Biochemist: What are the two sequences?

Structural biologist: The target is a LysR family transcriptional regulator from Gammaproteobacteria, possibly just one domain of it: MLEQQSTLALLQSFEIAARHMSFTLAAKELNLTQGAMSHRIRQLEALLGFRVFIRMTRKLVLTVEGERLLLTLSPSLRAINAEVEDIRSQSLCCDQLILATVLDCM

The starting design is a 67-residue minibinder: SSNRKKAEAIVDSLYKILAEQMTAAMRAYRANGEKDREGYKRAMSRISKRYDAVEELADEIEEAEEQ

Modelled complex:
Amino acid sequence: MLEQQSTLALLQSFEIAARHMSFTLAAKELNLTQGAMSHRIRQLEALLGFRVFIRMTRKLVLTVEGERLLLTLSPSLRAINAEVEDIRSQSLCCDQLILATVLDCM
Amino acid sequence: SSNRKKAEAIVDSLYKILAEQMTAAMRAYRANGEKDREGYKRAMSRISKRYDAVEELADEIEEAEEQ
Repeated sequence: MLEQQSTLALLQSFEIAARHMSFTLAAKELNLTQGAMSHRIRQLEALLGFRVFIRMTRKLVLTVEGERLLLTLSPSLRAINAEVEDIRSQSLCCDQLILATVLDCM
Repeated sequence: SSNRKKAEAIVDSLYKILAEQMTAAMRAYRANGEKDREGYKRAMSRISKRYDAVEELADEIEEAEEQ
């Protein structure tokens, strides 16, 4: 049985699946099997009370609800990731500047 | 063919039919300028419940094979 995931993790899985429009490719990004990816999407749809994909033969199509959700979700996740990376880079830059300043004083 | 392969083929056929019904509902909604939201939601809800039933059937087939 597949492991339960938090709502945020399930939404992230949906965003990744929508970027690839392929459960197989999305699963590779998350280091999951295609079946585990599909199960996460089913869990999300059960939690939301609506479907976000239509699964056709070897093809995914977004529902109207999926498109609407993605319009908010994709920029929000991108903004969160960008802020985390900005904070990480500024911390590393500060550490390197402090070291360089100490060396200059010597 | 085995009973398992026949059952799996039936499940696959049901998935294809339901996917076509969802696509048709979405296309009809978009063609109507997205004005009948409640009709669309009711149609998608009905089709989604049938998807759930087919998924339960597929799970039962797997469980029977594991015994």

Biochemist: And the site?

Structural biologist: On the target, it spans strand residues I54, R55, M56, K59, V61 and L62, loop residues R51, T57 and T63, and helical residues R42, V64, E65, E67 and R68. The starting binder has no reliable placement on the target. All structures and binding effects here are computed, and none has been tested experimentally.

Biochemist: What comes of the first trial, binder replacements Y29→W and D59→T?

Structural biologist: The pair is disfavored by the calculation. It enlarges an aromatic ring in helix 1 and removes a charge from helix 2. Neither version docks convincingly, so contacts cannot explain the result.

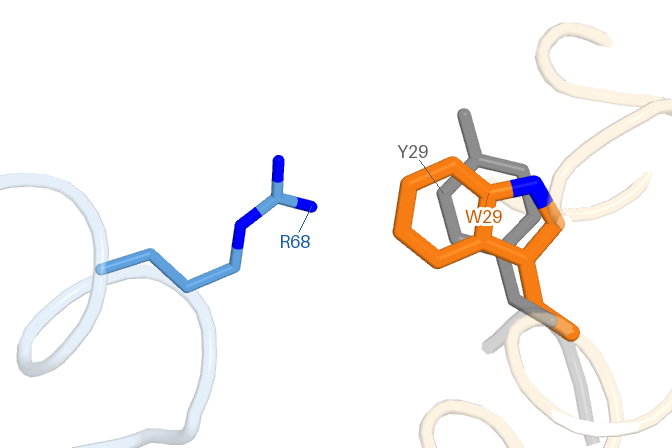
Y29→W near target R68, with the old binder laid onto the new pose; in close-ups, old side chains are gray, new ones orange and target residues blue. Here and below, any dashes link polar atoms that lie close in one sampled model; only those that persist from model to model count as bonds in the text.

Biochemist: What about S48→E with D59→Q?

Structural biologist: The predicted effect is negative. Helix 2 gains a carboxylate at one position and loses one at another, and the placement stays uncertain.

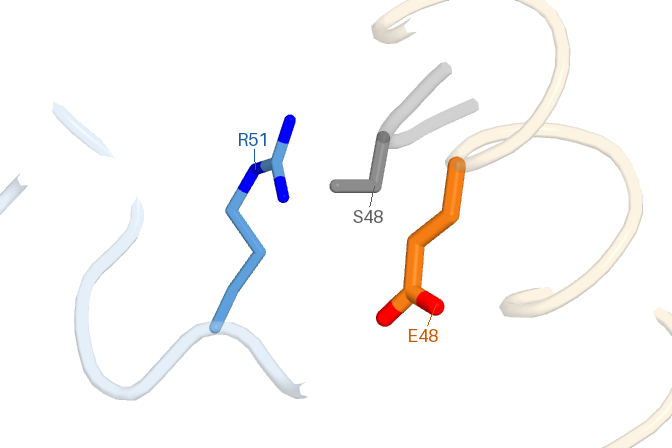
S48→E, with target R51.

Biochemist: And K16→R, in helix 1?

Structural biologist: The calculation shows essentially no change. The positive charge is preserved, no dependable pose emerges, and the starting design remains the baseline.

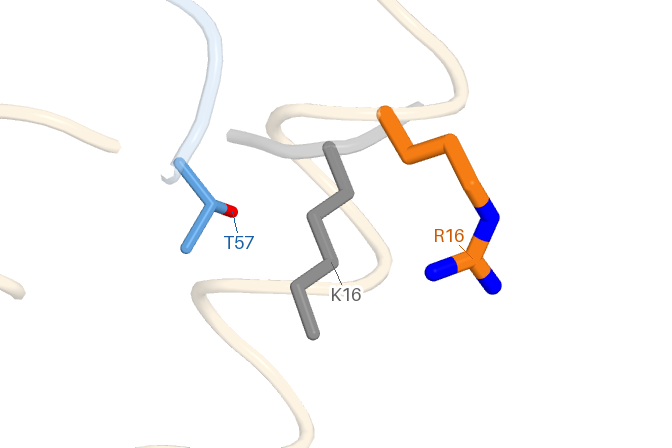
K16→R, with target T57.

Biochemist: How does Y29→H fare?

Structural biologist: It underperforms in silico. Histidine offers a smaller, more polar ring, but without a settled pose I cannot say what that costs at the interface.

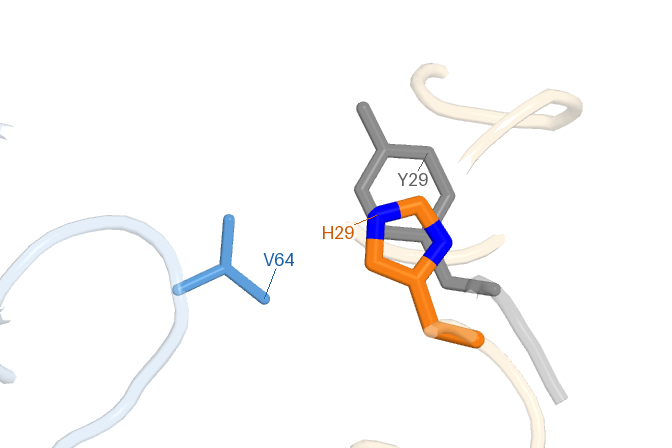
Y29→H, with target V64.

Biochemist: What about M26→Y with S48→E?

Structural biologist: That design is predicted to bind more weakly. A flexible helix 1 side chain becomes a rigid ring and helix 2 gains an acid, again with no trustworthy contacts.

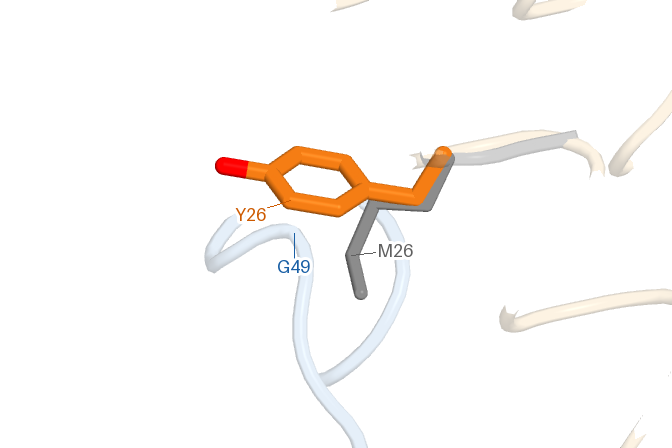
M26→Y near target G49, with the old binder laid onto the new pose.

Biochemist: And Y40→D?

Structural biologist: The calculation disfavors it. Helix 2 trades a broad aromatic surface for a short acid that suits helices poorly, though the unresolved docking leaves the cause open.

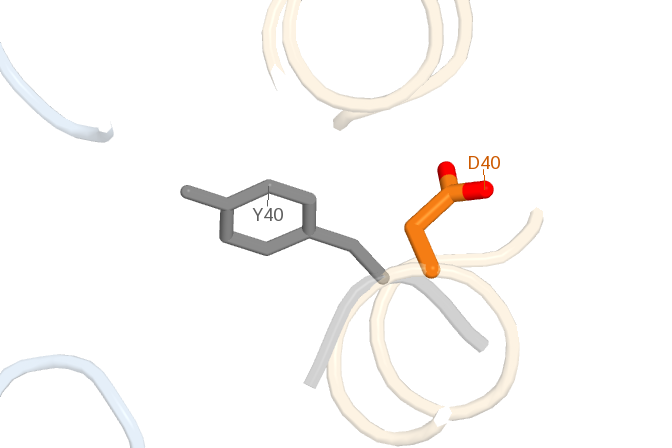
Y40→D, with the old binder laid onto the new pose and no target residue close enough to draw.

Biochemist: What happens with K16→S and Y51→W?

Structural biologist: The predicted effect is neutral. Dropping a charge from helix 1 while enlarging a ring in helix 2 leaves the binder without a clear position.

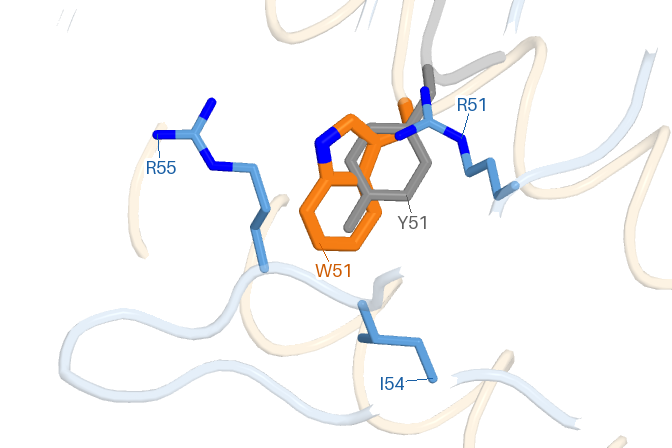
Binder Y51→W, with target R51, I54 and R55.

Biochemist: And Y29→I with E55→L?

Structural biologist: They underperform in silico. Both introduce aliphatic side chains, one at the expense of an acid, and no credible interface appears.

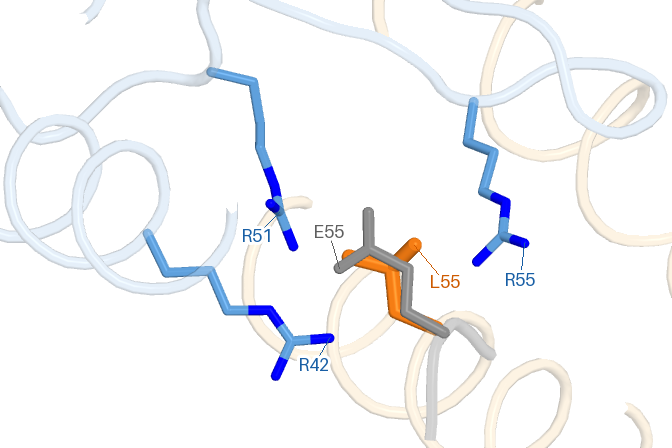
Binder E55→L near target R42, R51 and R55, with the old binder laid onto the new pose.

Biochemist: What about Y40→K with S48→W?

Structural biologist: Weaker binding is predicted. Helix 2 gains a positive charge and a bulky ring, but the pose is too uncertain to blame either. We still have the original baseline.

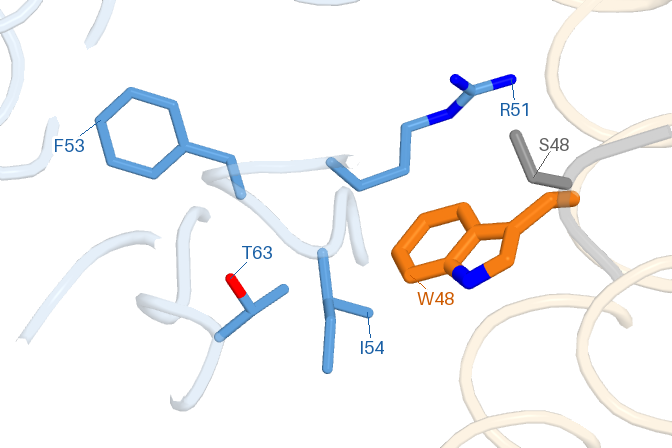
S48→W, with target R51, F53, I54 and T63.

Biochemist: What does A19→G do?

Structural biologist: It is predicted to bind far more tightly and becomes the baseline. The binder now has a well-defined pose, with G19 in helix 1 lightly touching target I54 and M56. Glycine usually destabilizes a helix, so I infer that losing the methyl group pays for itself by letting the helix lie close against the target strand.

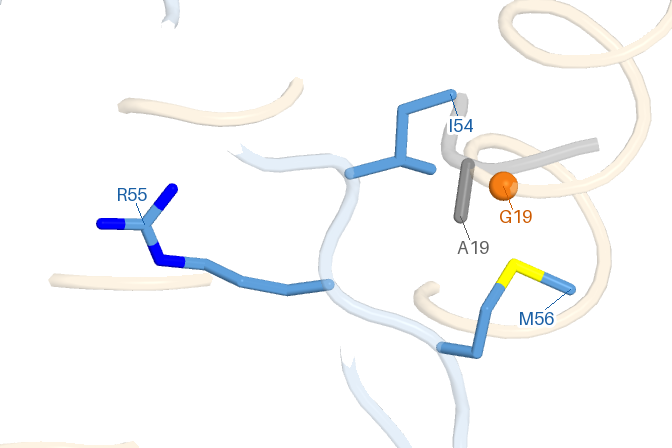
A19→G, with target I54, R55 and M56.

Biochemist: On that baseline, how does E62→H fare?

Structural biologist: The predicted effect is negative. The glutamate, late in helix 2, grazes target Q34, whereas histidine finds no lasting partner. So faint a contact explains little, although losing negative charge near an arginine-rich site might matter.

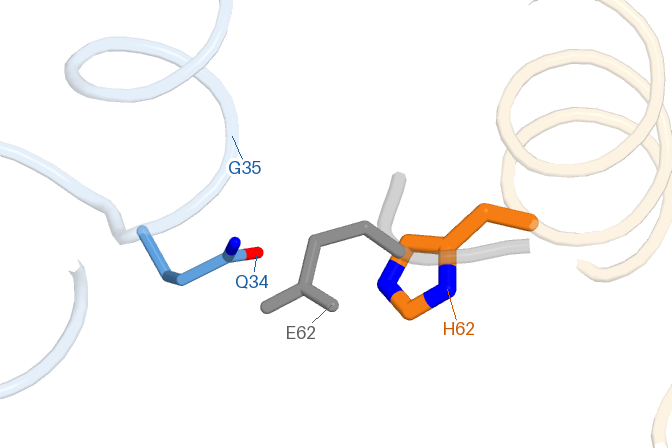
E62→H, with target Q34 and G35.

Biochemist: And G19→N with M26→Q?

Structural biologist: The pair is strongly disfavored by the calculation, and the defined pose disappears. Binder M26 rests against target I54, T63 and V64, a largely nonpolar patch that glutamine should suit less well. Asparagine also puts bulk where G19 approaches I54 and M56. Either could be responsible.

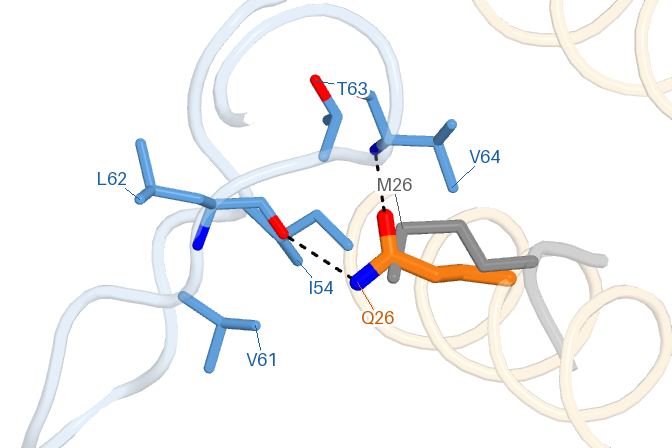
M26→Q, with target I54, V61, L62, T63 and V64.

Biochemist: What about D12→E with E56→D?

Structural biologist: That underperforms in silico. Binder position 12, in helix 1, only brushes target T57 with either acid. In helix 2, D56 turns a marginal contact with target R42 into a salt bridge, and binder E55 also pairs with that arginine. These gains don't explain the decline, but they show that added salt bridges need not improve a prediction.

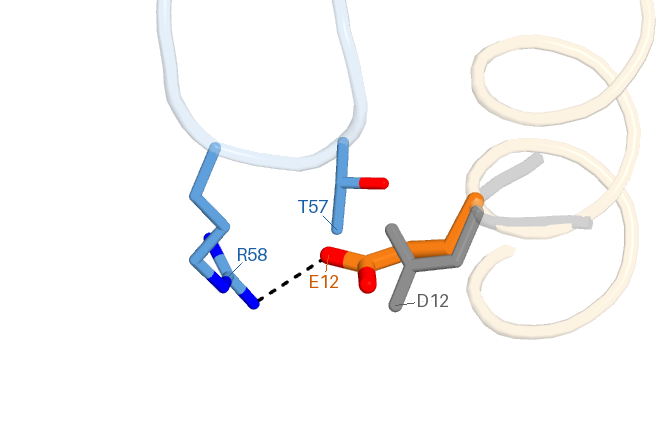
D12→E, with target T57 and R58.

Biochemist: And K16→D with E55→D?

Structural biologist: This design outperforms by a wide margin in silico, and both replacements enter the baseline. Binder K16 hardly reaches target T57, while D16 nestles against it and hydrogen-bonds to its side chain and backbone. A short carboxylate is a good acceptor for such a loop.

In the baseline going into this trial, binder E55 lies against target R42 and R55 and forms salt bridges with R51 and R55. D55 stays against R42 and bridges R42 and R55 instead, while binder Y15 loses its packing on target R55. The new hydrogen bonds are a tempting explanation, but neither replacement is tested alone.

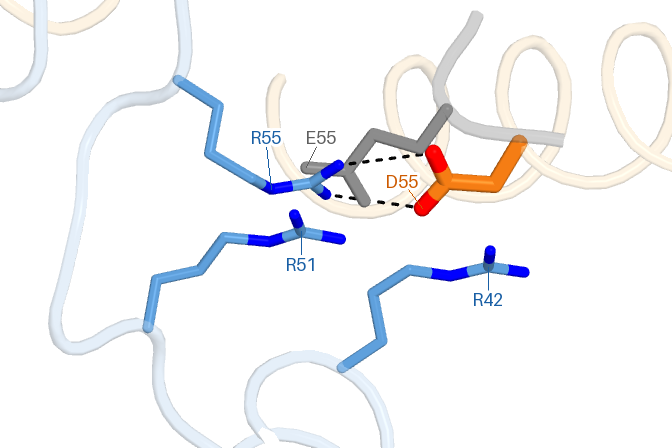
Binder E55→D, with target R42, R51 and R55.

Biochemist: What comes of D52→W with D59→E?

Structural biologist: The calculation disfavors them. Binder W52 gives up a salt bridge with target R51 to lie against E45, A46 and R51. Binder E59 keeps the bridge to target R42, packs against it and adds a hydrogen bond to H39.

Elsewhere, binder S48 loses its hydrogen bonds to target R51, and binder M44 comes away from target T63. Binder D55 gains a bridge to target R51 but sits near the like-charged E45. The bulky ring may be disturbing how helix 2 sits.

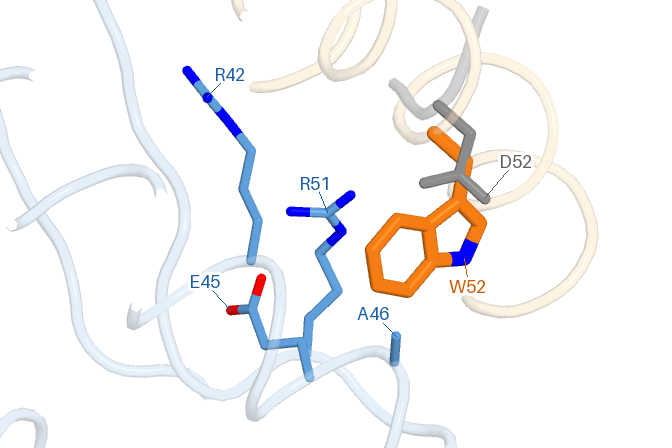
D52→W, with target R42, E45, A46 and R51.

Biochemist: And M26→A with Y51→M?

Structural biologist: Predicted binding is much weaker. Where binder M26 covers target I54, T63 and V64, alanine just skims V64. Binder M51 still leans on target R51 but cannot make the tyrosine's hydrogen bond to the backbone of target R55. Binder S48 also loses its backbone hydrogen bond to target R51, and binder D55 swaps its bridge with target R42 for one with R51. Lost packing and lost hydrogen bonding could both contribute.

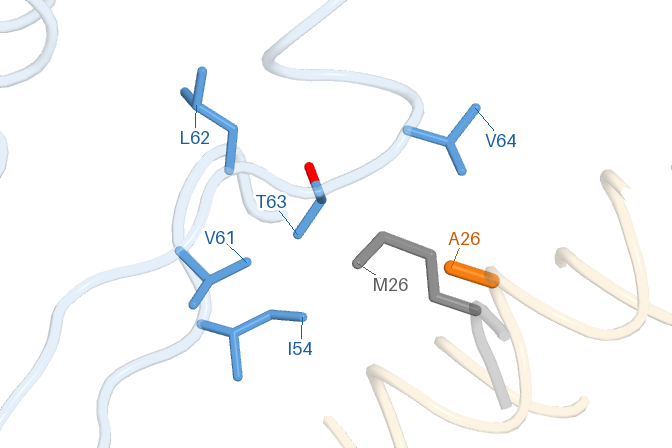
M26→A, with target I54, V61, L62, T63 and V64.

Biochemist: What about D16→E with D59→K?

Structural biologist: The predicted effect is strongly negative. Binder E16 keeps the hydrogen bonds to target T57 but loses the snug packing. Binder K59 forfeits the salt bridge to target R42 and finds no stable substitute. The backbone hydrogen bond between binder S48 and target R51 also goes, as does the bridge from binder D55 to target R55. I suspect the charge reversal beside an arginine, though the longer acid may share the blame.

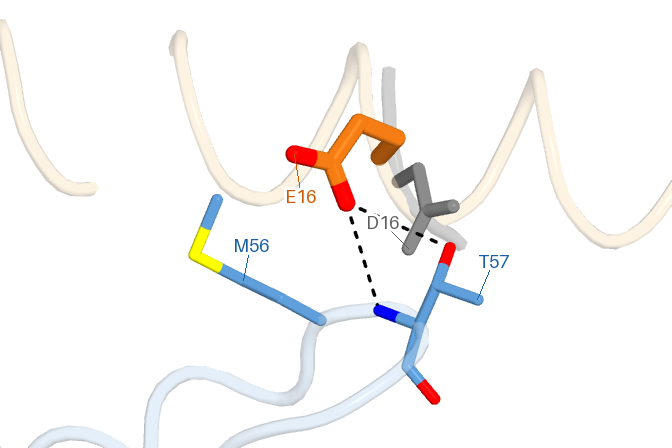
D16→E, with target M56 and T57.

Biochemist: How does A58→L do?

Structural biologist: Predicted binding is about the same, so the baseline stays. Neither side chain at this helix 2 position makes sustained contact with the target, which probably leaves the extra nonpolar surface unused.

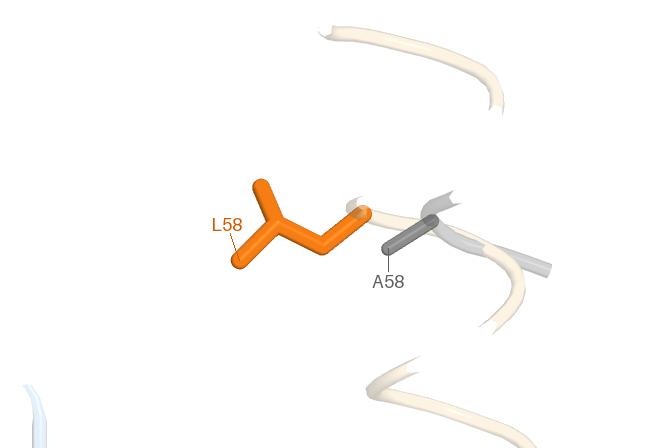
A58→L, with no target residue close enough to draw.

Biochemist: And E20→L with T23→M?

Structural biologist: The pair is favored by the calculation, and both are kept. In helix 1, E20 only grazes target M56, whereas leucine settles against it, a natural match between nonpolar side chains. Binder T23 lightly touches target I54 and M56, and methionine extends that loose contact to K59. Better coverage of M56 is a plausible cause, but the two replacements cannot be separated.

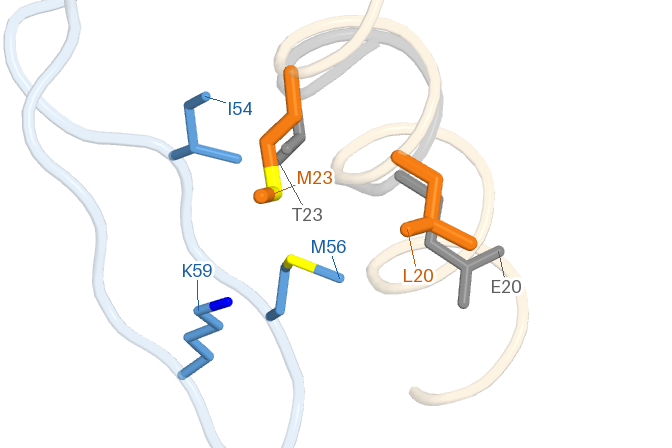
T23→M and E20→L, with target I54, M56 and K59.

Biochemist: Which design is best overall?

Structural biologist: That one, carrying K16→D, A19→G, E20→L, T23→M and E55→D. It far outperforms the start in silico and has a confidently modeled interface: SSNRKKAEAIVDSLYDILGLQMMAAMRAYRANGEKDREGYKRAMSRISKRYDAVDELADEIEEAEEQ

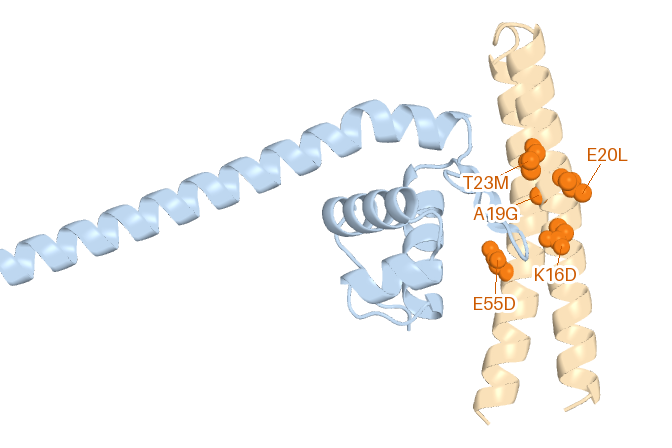
The whole final complex, with the target pale blue, the binder pale orange and side chains that differ from the start as orange spheres.

Biochemist: So what does this target want from a binder?

Structural biologist: Along helix 1, the predictions favor glycine at 19, the only single replacement to bring a gain, with nonpolar side chains nearby. Binder L20 covers target M56, M22 meets R51 and I54, M26 spans I54, T63 and V64, and Y29 rests on V64. Polar contacts flank that patch: binder D12 and D16 hydrogen-bond to target T57, and binder R30 pairs with target E67.

Along helix 2, they favor acids facing the target's arginines: binder D52 with R51, D55 with R42 and R55, and D59 with R42. Binder S48 hydrogen-bonds to target R51, and binder Y51 to the backbone of target R55. Binder Y40 contacts target V64 and E65, and binder M44 packs against target T63. Binder R37 near target R68 remains a possible repulsion, which no trial addresses.

The predictions argue against replacing binder Y40 with aspartate or Y29 with histidine, though those trials lack a reliable pose. From paired replacements, they also caution against a larger residue at 19, a small or polar one at 26, a bulky ring at 52, loss of the tyrosine at 51 and a positive charge at 59.